# Fitting an antibody to an arginine-rich helix-turn-helix surface

Arginine is an awkward side chain to bind. Its tip is charged and wants hydrogen-bond acceptors, while its long stem favors nonpolar company. Our target, a helix-turn-helix protein from Jatrophihabitans (possibly just one domain of it), displays many arginines along its loops, and an antibody Fv has to accommodate them.

Target sequence: MQMRVRDLAALTAYVRLLGVSQRRLAGDAGVGHATVNHLLSGRRRHCSAETAAAIERALGCPSGLFFEPVDPVEARVLATRRVTR

Starting Fv: VH: EVQLVESGGGLVQPGGSLRLSCAASGYDISDYTLHWVRQAPGKGLEWVGYNFADYDVSNYNEKFKGRFTISSDKSKNTAYLQMNSLRAEDTAVYYCSRENEDDAFDYWGQGTLVTVSS VL: DIQMTQSPSSLSASVGDRVTITCRASQAIDDSLAWYQQKPGKAPKLLIYSASSLQTGVPSRFSGSGSGTDFTLTISSLQPEDFATYYCQEGYGVEITFGQGTKVEIK

Structure prediction before any mutation:
């Protein structure tokens, strides 16, 4: 299942409030630094459900707060593109 | 078939302005970040910046901030590079390229030449 | 800013030779590195992404290795169509940096 950032401004504001660096967040989530950086900088909006869950867990927020499922049609299009991170 | 076609290059005087276009086909520019990369004659590749049409977010190589603006028009499936206050050292072939889901540039246009000369 | 240092700047080789090109990052960039091939008058072509993954349609004689700061592109048996300039590119953060390029010429 593919996920997308609900609201980039909300996500970046929350990370800023916590004062956690992107490198630390990536380490805590077990994901690559580039993945975290690109999601938070708005260079990329989509990720795997595993990545979304890992980031939310590392942020200590409720599941689904910052990431939402993409609709079935959009998910089919994204799945053909091979999301790796 | 994904294609990117740059246009708008040409001869311009120092201090002038020029807008380049990158027309995309075979995919929706809202789905992927689009980058501008330039190459001066006989030189290497230099990243200019990107736009992500979904968020309408742009970021730039610090070298170009204030002079270059990258934007897009989703309805035309086209990205733009507005270049102002052009200098001789901006003479280059300008490419647009799509960044794929693996953070690599998998499709490139053919390039458009910008010559800045009196 | 991340600096990418490519070596050598140029090399001469014969068809059938094994060629290696290196790229060094000024700080750790994990595996956030790609390799491109460019022929005169043409756009760059993606060869390798994520340091070691071969792009679809690229011959298996091309391979990439490394992580952190030191990366290598290898051509196991150089072919006539492989005479070109090669660039590494980091995509670790918001900005993108290319190496200065390595020109592979006929000996």
């Amino acid at each position: 299942m593919q996920m997308r950032v609900r609201d980039l401004a909300a996500l970046t504001a929350y990370v800023r409030l916590l004062g956690v660096s992107q490198r630390r967040l990536a380490g805590d989530a077990g994901v690559g630094h580039a993945t975290v950086n690109h999601l938070l900088s708005g260079r990329r909006r989509h990720c795997s459900a595993e990545t979304a869950a890992a980031i939310e867990r590392a942020l200590g927020c409720p599941s689904g707060l910052f990431f939402e499922p993409v609709d079935p049609v959009e998910a089919r299009v994204l799945a053909t593109r091979r999301v790796t991170r | 078939e994904v294609q990117l076609v740059e246009s708008g290059g040409g001869l311009v005087q120092p201090g002038g302005s020029l807008r380049l276009s990158c027309a995309a086909s075979g995919y929706d520019i809202s789905d992927y970040t689009l980058h501008w990369v330039r190459q001066a004659p006989g030189k290497g590749l230099e990243w200019v910046g990107y736009n992500f049409a979904d968020y309408d977010v742009s970021n730039y190589n610090e070298k170009f901030k204030g002079r270059f603006t990258i934007s897009s028009d989703k309805s035309k499936n086209t990205a733009y590079l507005q270049m102002n206050s052009l200098r001789a050292e901006d003479t280059a072939v300008y490419y647009c390229s799509r960044e794929n889901e693996d953070d690599a540039f998998d499709y490139w246009g053919q390039g458009t030449l910008v010559t800045v000369s009196s | 800013d991340i600096q990418m240092t490519q070596s050598p700047s140029s090399l001469s080789a014969s068809v059938g030779d094994r060629v290696t090109i290196t790229c060094r990052a000024s700080q750790a960039i994990d595996d956030s590195l790609a390799w491109y091939q460019q022929k005169p008058g043409k756009a760059p072509k993606l060869l390798i992404y994520s340091a070691s993954s071969l792009q679809t349609g690229v011959p298996s004689r091309f391979s990439g290795s490394g992580s952190g700061t030191d990366f290598t592109l290898t051509i196991s048996s150089l072919q006539p169509e492989d005479f070109a300039t090669y660039y590494c590119q980091e995509g670790y953060g918001v900005e993108i940096t290319f190496g200065q390029g390595t020109k592979v010429e006929i000996k």

Every structure and binding effect here is inferred by computation, not observed in an experiment. Antibody residues carry HC or LC for heavy or light chain and are numbered sequentially along each chain; residues without a prefix belong to the target. Each step mutates the template, meaning the best design so far.

## 1. LC G93N

The binder bearing LC G93N is predicted to stick to the target better than the starting design. In CDR-L3, the glycine offers only backbone hydrogen bonds, to H38 and R43. Asparagine keeps the R43 bond and trades the other for a side-chain bond to H33. That new polar contact may outweigh the loss of a salt bridge between HC D31 and R81. This becomes the template.

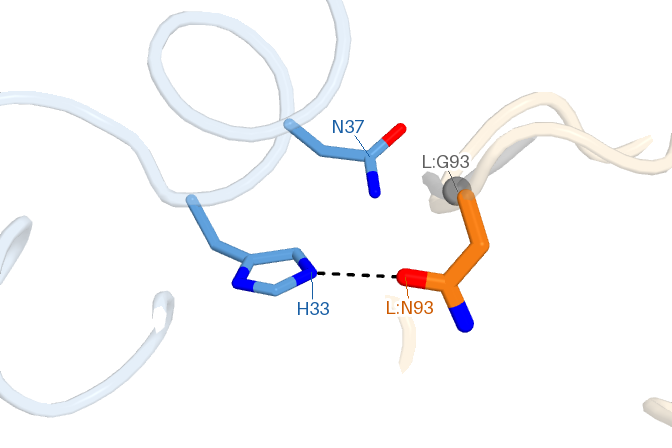
LC G93N near H33 and N37, with the old side chain in gray, the new one in orange and target residues in blue. These views use one predicted model apiece and draw its polar contacts as dashes; the description keeps to bonds found in a majority of the models.

## 2. HC Y55F, HC R98G, LC G91D and LC V94T

Together, these mutations make the binder hold the target better in the model. LC D91 adds a salt bridge to R43, and the hydroxyl of LC T94 bonds to N37, though CDR-L3 gives up other contacts with R43. In CDR-H2, HC F55 extends its nonpolar reach to V5. HC position 98 makes no lasting target contact either way.

Better charge pairing is a plausible explanation, but no single mutation can take the credit. All four carry forward.

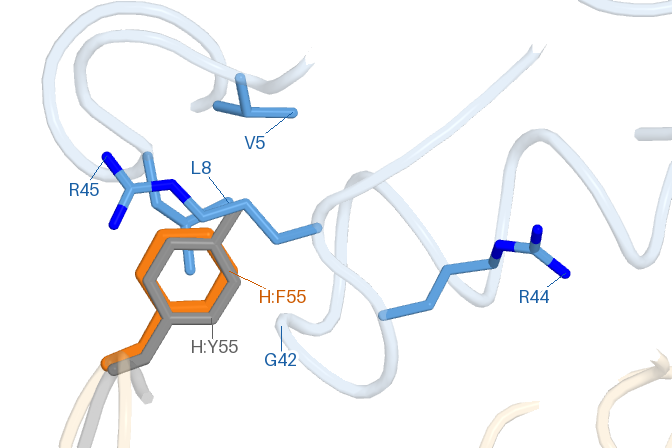
HC Y55F with V5, L8, G42, R44 and R45.

## 3. HC F55L and HC D102N

My reading of the prediction is that this pair leaves binding about unchanged. The smaller HC L55 still rests against G42 and R45 but loses V5 and L8. In CDR-H3, HC N102 only grazes R85, where the aspartate made a backbone hydrogen bond. New contacts from HC H35 to R43 and HC V57 to G42 may compensate. The template stays.

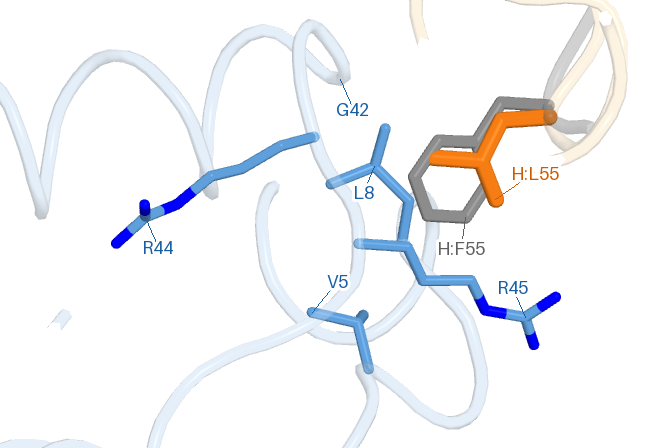
HC F55L with V5, L8, G42, R44 and R45.

## 4. HC F52H, HC E101W, LC Y92S and LC T94S

Taken as a set, these mutations appear to strongly disfavor predicted binding. HC F52 lies along R43, R44 and R45, whereas histidine hardly reaches that loop. LC S92 loses the tyrosine's snug contact with H33, and LC S94 loses the bonds to N37.

HC W101 finds a broad surface that includes H46 and L78, but the antibody shifts on the target and HC T33 loses its bond to R43. The new surface probably cannot repay so many lost anchors, and the set is dropped.

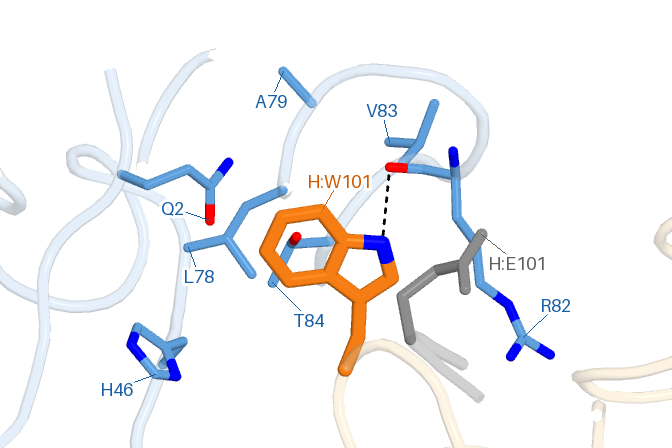
HC E101W with Q2, H46, L78, A79, R82, V83 and T84.

## 5. HC F52D, HC D54W, HC E101M and LC N93D

Under these mutations, computed affinity falls sharply. HC D52 touches G42 instead of covering the arginines, HC W54 replaces a salt bridge to R45 with simple packing, and HC M101 keeps R82 but loses R81. LC D93 does gain a salt bridge to R23.

The blame cannot be assigned, but moving an acid into this arginine-rich site is evidently no guarantee of a gain. The template is unchanged.

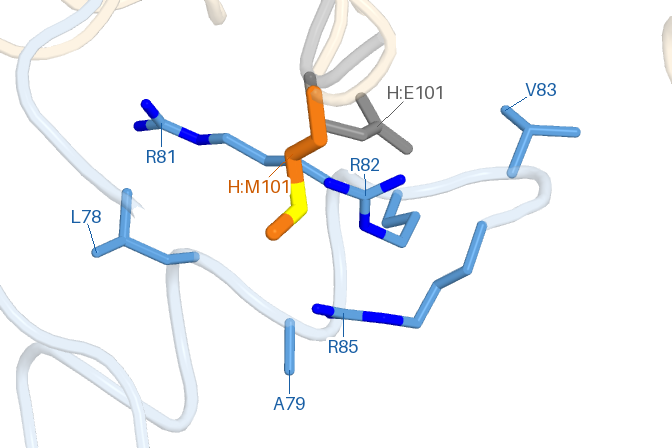
HC E101M with L78, A79, R81, R82, V83 and R85.

## 6. HC Y50F

Bottom line on HC Y50F: predicted binding is essentially unaffected. Removing this CDR-H2 hydroxyl removes the hydrogen bonds to S41, while the ring stays against R43 and also meets G42. The ring seems to matter more than its hydroxyl. The template keeps tyrosine.

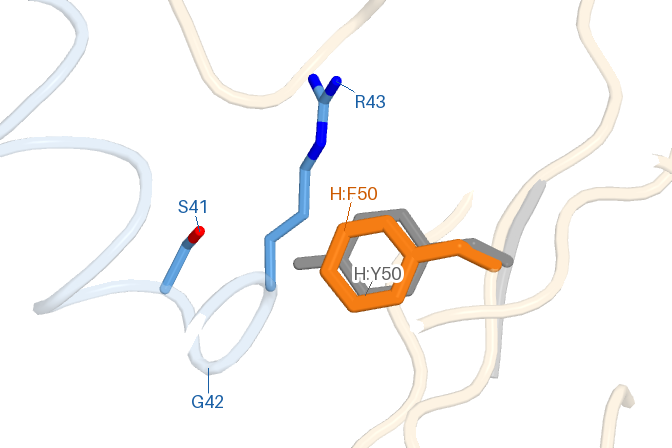
HC Y50F with S41, G42 and R43.

## 7. HC T33S

With HC T33S, the binder is expected to grip the target better than the template does. Serine preserves this CDR-H1 position's hydrogen bond to the R43 backbone but sheds the threonine's packing against that residue, while HC H35 now touches it.

Losing a methyl group may ease a tight fit. The HC H35 contact is unlikely to be the whole story, since it also appears in steps that bring no gain. Serine joins the template.

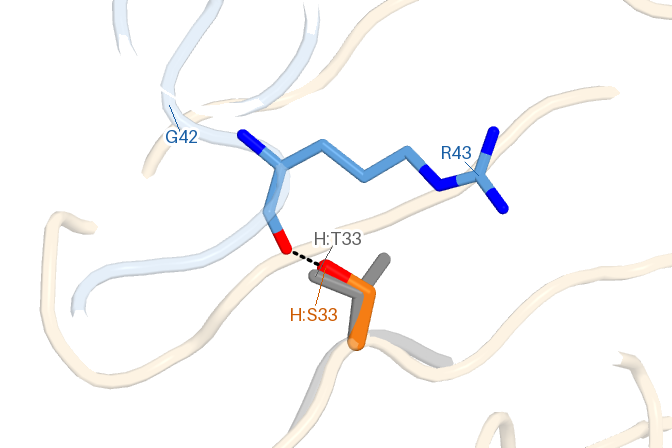
HC T33S with G42 and R43.

## 8. HC D31I and HC F55Y

This pair makes the binder a better predicted partner for the target. HC D31, in CDR-H1, sits close to E74, a like charge. Isoleucine removes that repulsion and nestles against E74 and V77. HC Y55 restores the original residue, giving up V5 but keeping L8, G42 and R45.

Elsewhere, HC Y32 gains H46 and HC E101 pairs with R44, while some packing against R43 is lost. Charge relief is an attractive explanation, although the two mutations are not separated. Both carry forward.

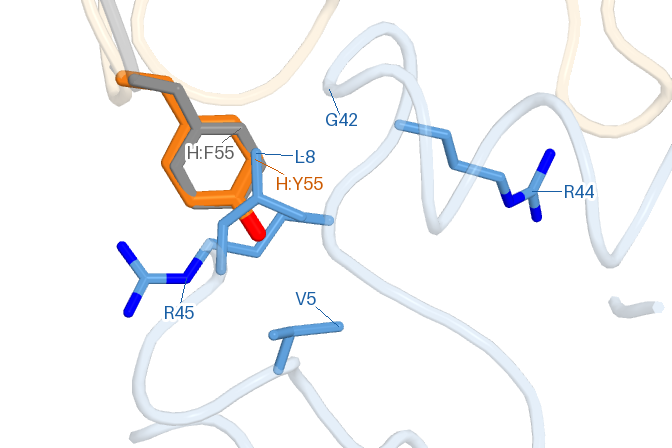
HC F55Y with V5, L8, G42, R44 and R45.

## 9. LC D91L

Going by the model, LC D91L weakens binding. Leucine keeps the backbone bond to H38 but loses the aspartate's packing there and its salt bridge to R43. Heavy-chain contacts with H46 also slip. R43 is surrounded by antibody residues, and a charge enclosed in this way probably needs its acidic partners. Aspartate stays.

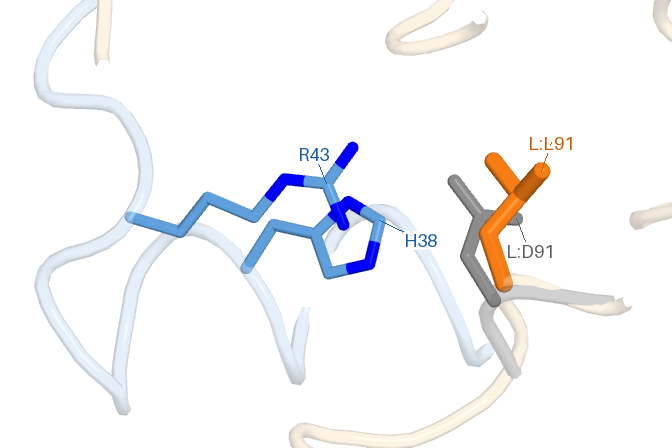
LC D91L with H38 and R43.

## 10. HC D102K

Taken on its own, HC D102K appears neutral for computed binding. The aspartate only skims R44 and R85, and the lysine only skims R44. Some neighboring contacts rearrange, but this side chain seems too peripheral for even a charge reversal to matter. The template is retained.

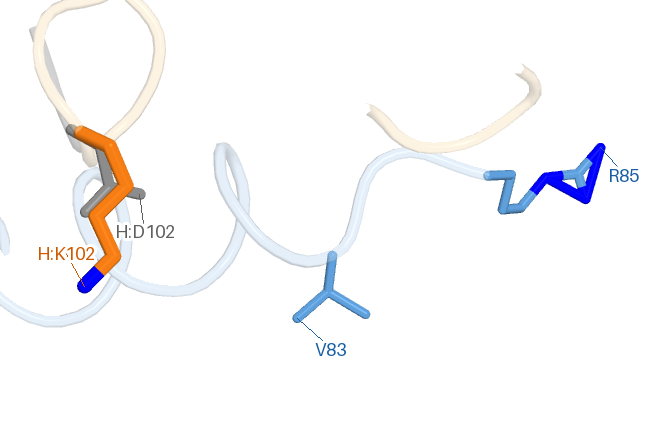
HC D102K with V83 and R85.

## 11. HC I31R

Under HC I31R, modelled affinity goes down. Arginine might look like a natural partner for E74, but it forms no salt bridge and simply lies against E74 and V77, as isoleucine does. HC E101 also loses its bond to H46. Bringing an unpaired charge beside a valine may be costly, and isoleucine remains.

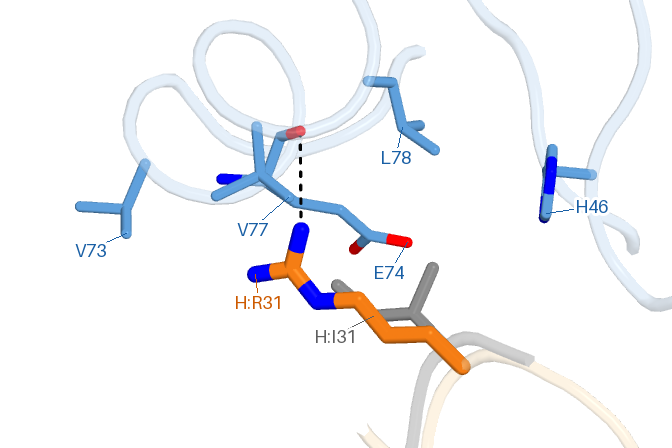
HC I31R with H46, V73, E74, V77 and L78.

## 12. HC I31F, HC F52L, HC Y55F and HC E101D

The verdict on this group is poorer predicted binding. HC F31 adds H46 and HC F55 regains V5, but HC L52 loses the aromatic ring's hold on R44 and R45. The shorter HC D101 moves its salt bridge from R44 to R81 and lets go of H46.

Weaker coverage of the arginine loop is one possible cause, though the mutations cannot be disentangled. None is kept.

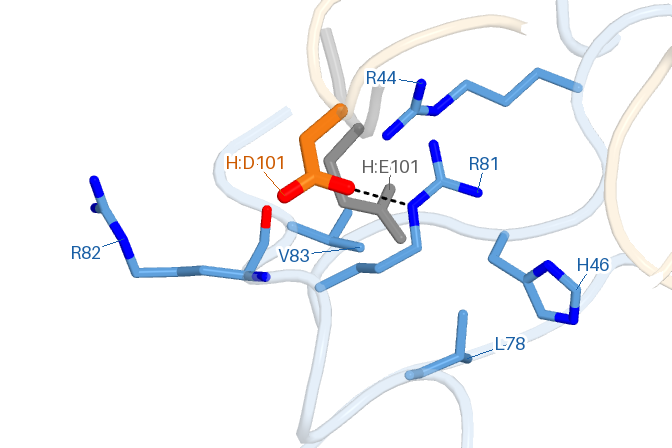
HC E101D with R44, H46, L78, R81, R82 and V83.

## 13. HC S33L

The binder carrying HC S33L is predicted to stick far less well than the template. Leucine presses against R43 but cannot hydrogen-bond to its backbone. The bond from HC Y50 to S41 and the bridge from HC E101 to R44 also disappear.

Serine beats threonine here and leucine falls far behind, which suggests a cramped spot suited to a small hydroxyl side chain. Serine stays.

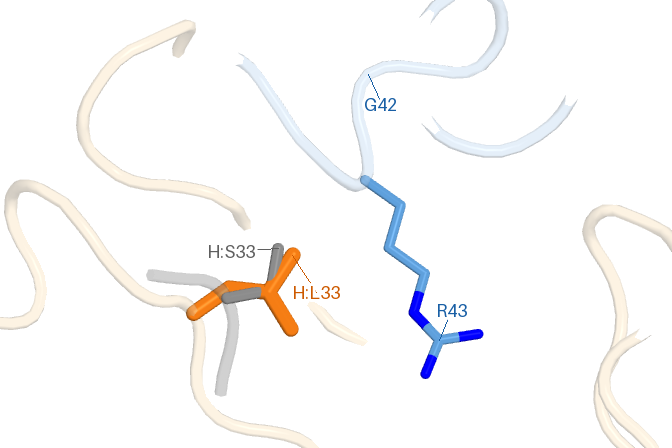
HC S33L with G42 and R43.

## 14. HC D103P

In the model, HC D103P makes the binder bind no differently. This CDR-H3 aspartate hydrogen-bonds to H38 and R43 and forms salt bridges with R44 and R85. Proline retains only packing against H38, and LC D91 loses its H38 contacts too.

New packing by HC Y32, HC F52 and HC V57 may offset some of this, but the contacts do not really explain the tolerance. The template stands.

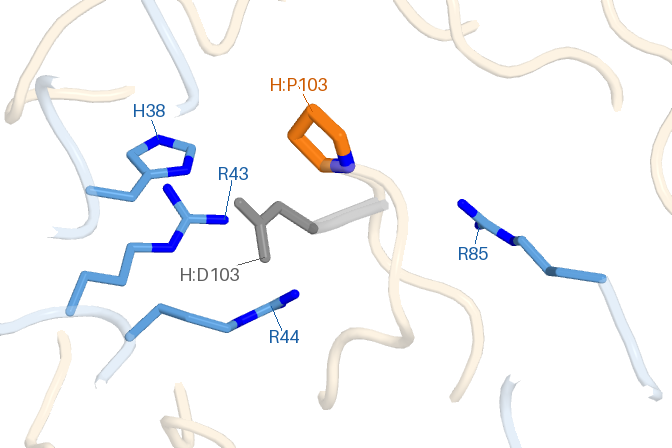
HC D103P with H38, R43, R44 and R85.

## 15. HC E101A

I read the prediction for HC E101A as little change in binding. Alanine gives up the glutamate's links to R44, H46 and V83 and just touches R82. Those polar contacts may barely repay the cost of pulling a carboxylate out of water. With no gain, glutamate remains.

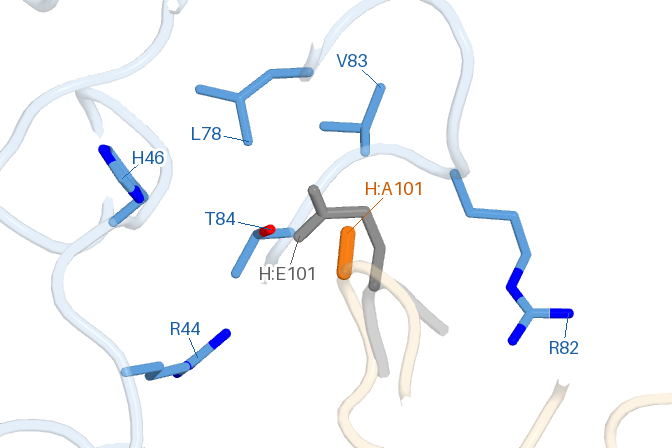
HC E101A with R44, H46, L78, R82, V83 and T84.

## 16. HC Y50W

By itself, HC Y50W looks neutral for predicted binding. Tryptophan replaces hydrogen bonds to the S41 and R43 backbone with packing along S41, G42 and R43. As in step 6, another aromatic ring seems to serve equally well. Tyrosine is kept.

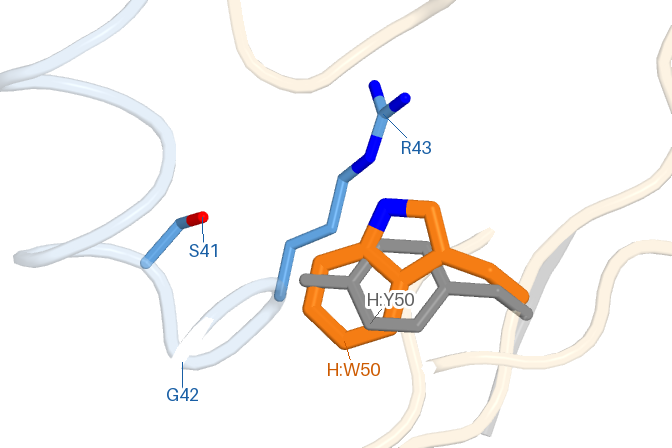
HC Y50W with S41, G42 and R43.

## 17. HC Y32I, HC F52D, HC N59H and HC E101Y

With these mutations, expected affinity drops steeply. HC I32 leaves H46 and L78 for R81, and HC D52 scarcely contacts the target. HC H59 preserves the bond to the S41 backbone, while HC Y101 spreads across R44, H46, L78 and V83.

New salt bridges to R4, R82 and R85 do not rescue the design. Losing the rings at HC positions 32 and 52 may be responsible, and the set is discarded.

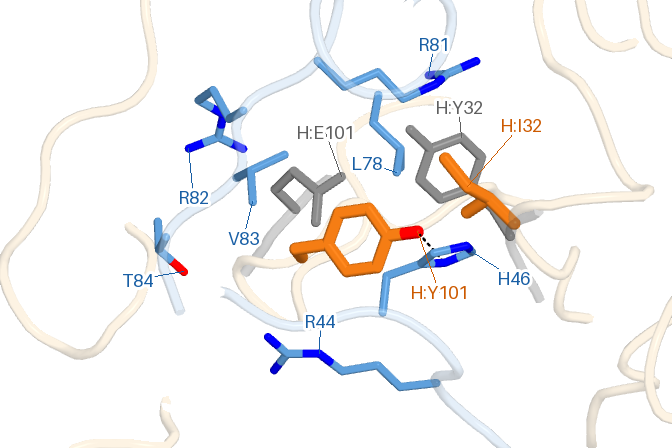
HC E101Y and HC Y32I with R44, H46, L78, R81, R82, V83 and T84.

## The resulting design

The best design is the template from step 8. It differs from the start by HC D31I, T33S and R98G and by LC G91D, G93N and V94T. It is predicted to bind far better than the starting Fv, and its interface is modelled with confidence.

Final Fv: VH: EVQLVESGGGLVQPGGSLRLSCAASGYDISIYSLHWVRQAPGKGLEWVGYNFADYDVSNYNEKFKGRFTISSDKSKNTAYLQMNSLRAEDTAVYYCSGENEDDAFDYWGQGTLVTVSS VL: DIQMTQSPSSLSASVGDRVTITCRASQAIDDSLAWYQQKPGKAPKLLIYSASSLQTGVPSRFSGSGSGTDFTLTISSLQPEDFATYYCQEDYNTEITFGQGTKVEIK

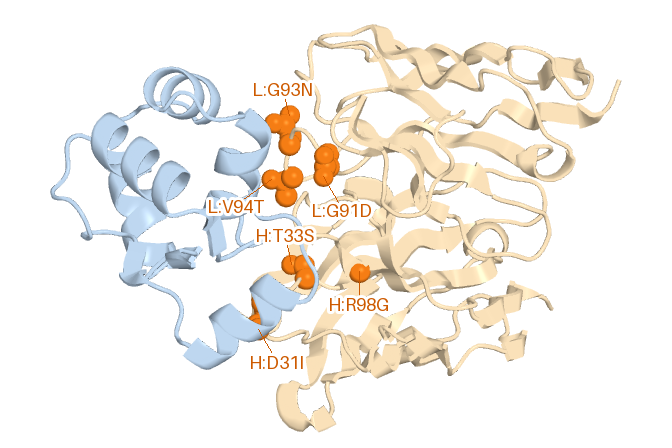
The whole final complex, with the target in pale blue, the binder in pale orange and side chains that differ from the start as orange spheres.

## What this target wants

The predictions favor a close fit around the loop from S41 to R45, especially R43. The clearest preferences are a small hydroxyl at HC 33 for the R43 backbone and an acid at LC 91 for its charge, alongside HC E99. Any of the aromatic rings tried at HC 50 will do. Phenylalanine at HC 52 looks worth keeping, since every design that replaces it fares worse, although always with other mutations present.

At the edges, the predictions favor an uncharged, nonpolar residue such as isoleucine at HC 31, facing E74 and V77. Polar CDR-L3 residues also feature in the gains, with asparagine at LC 93 and, less certainly, threonine at LC 94 beside N37.

Avoid bulk at HC 33, leucine at LC 91 and arginine at HC 31. HC 101 to 103 each tolerate losing their acid, so the predictions reward a well-placed charge more than an accumulation of salt bridges.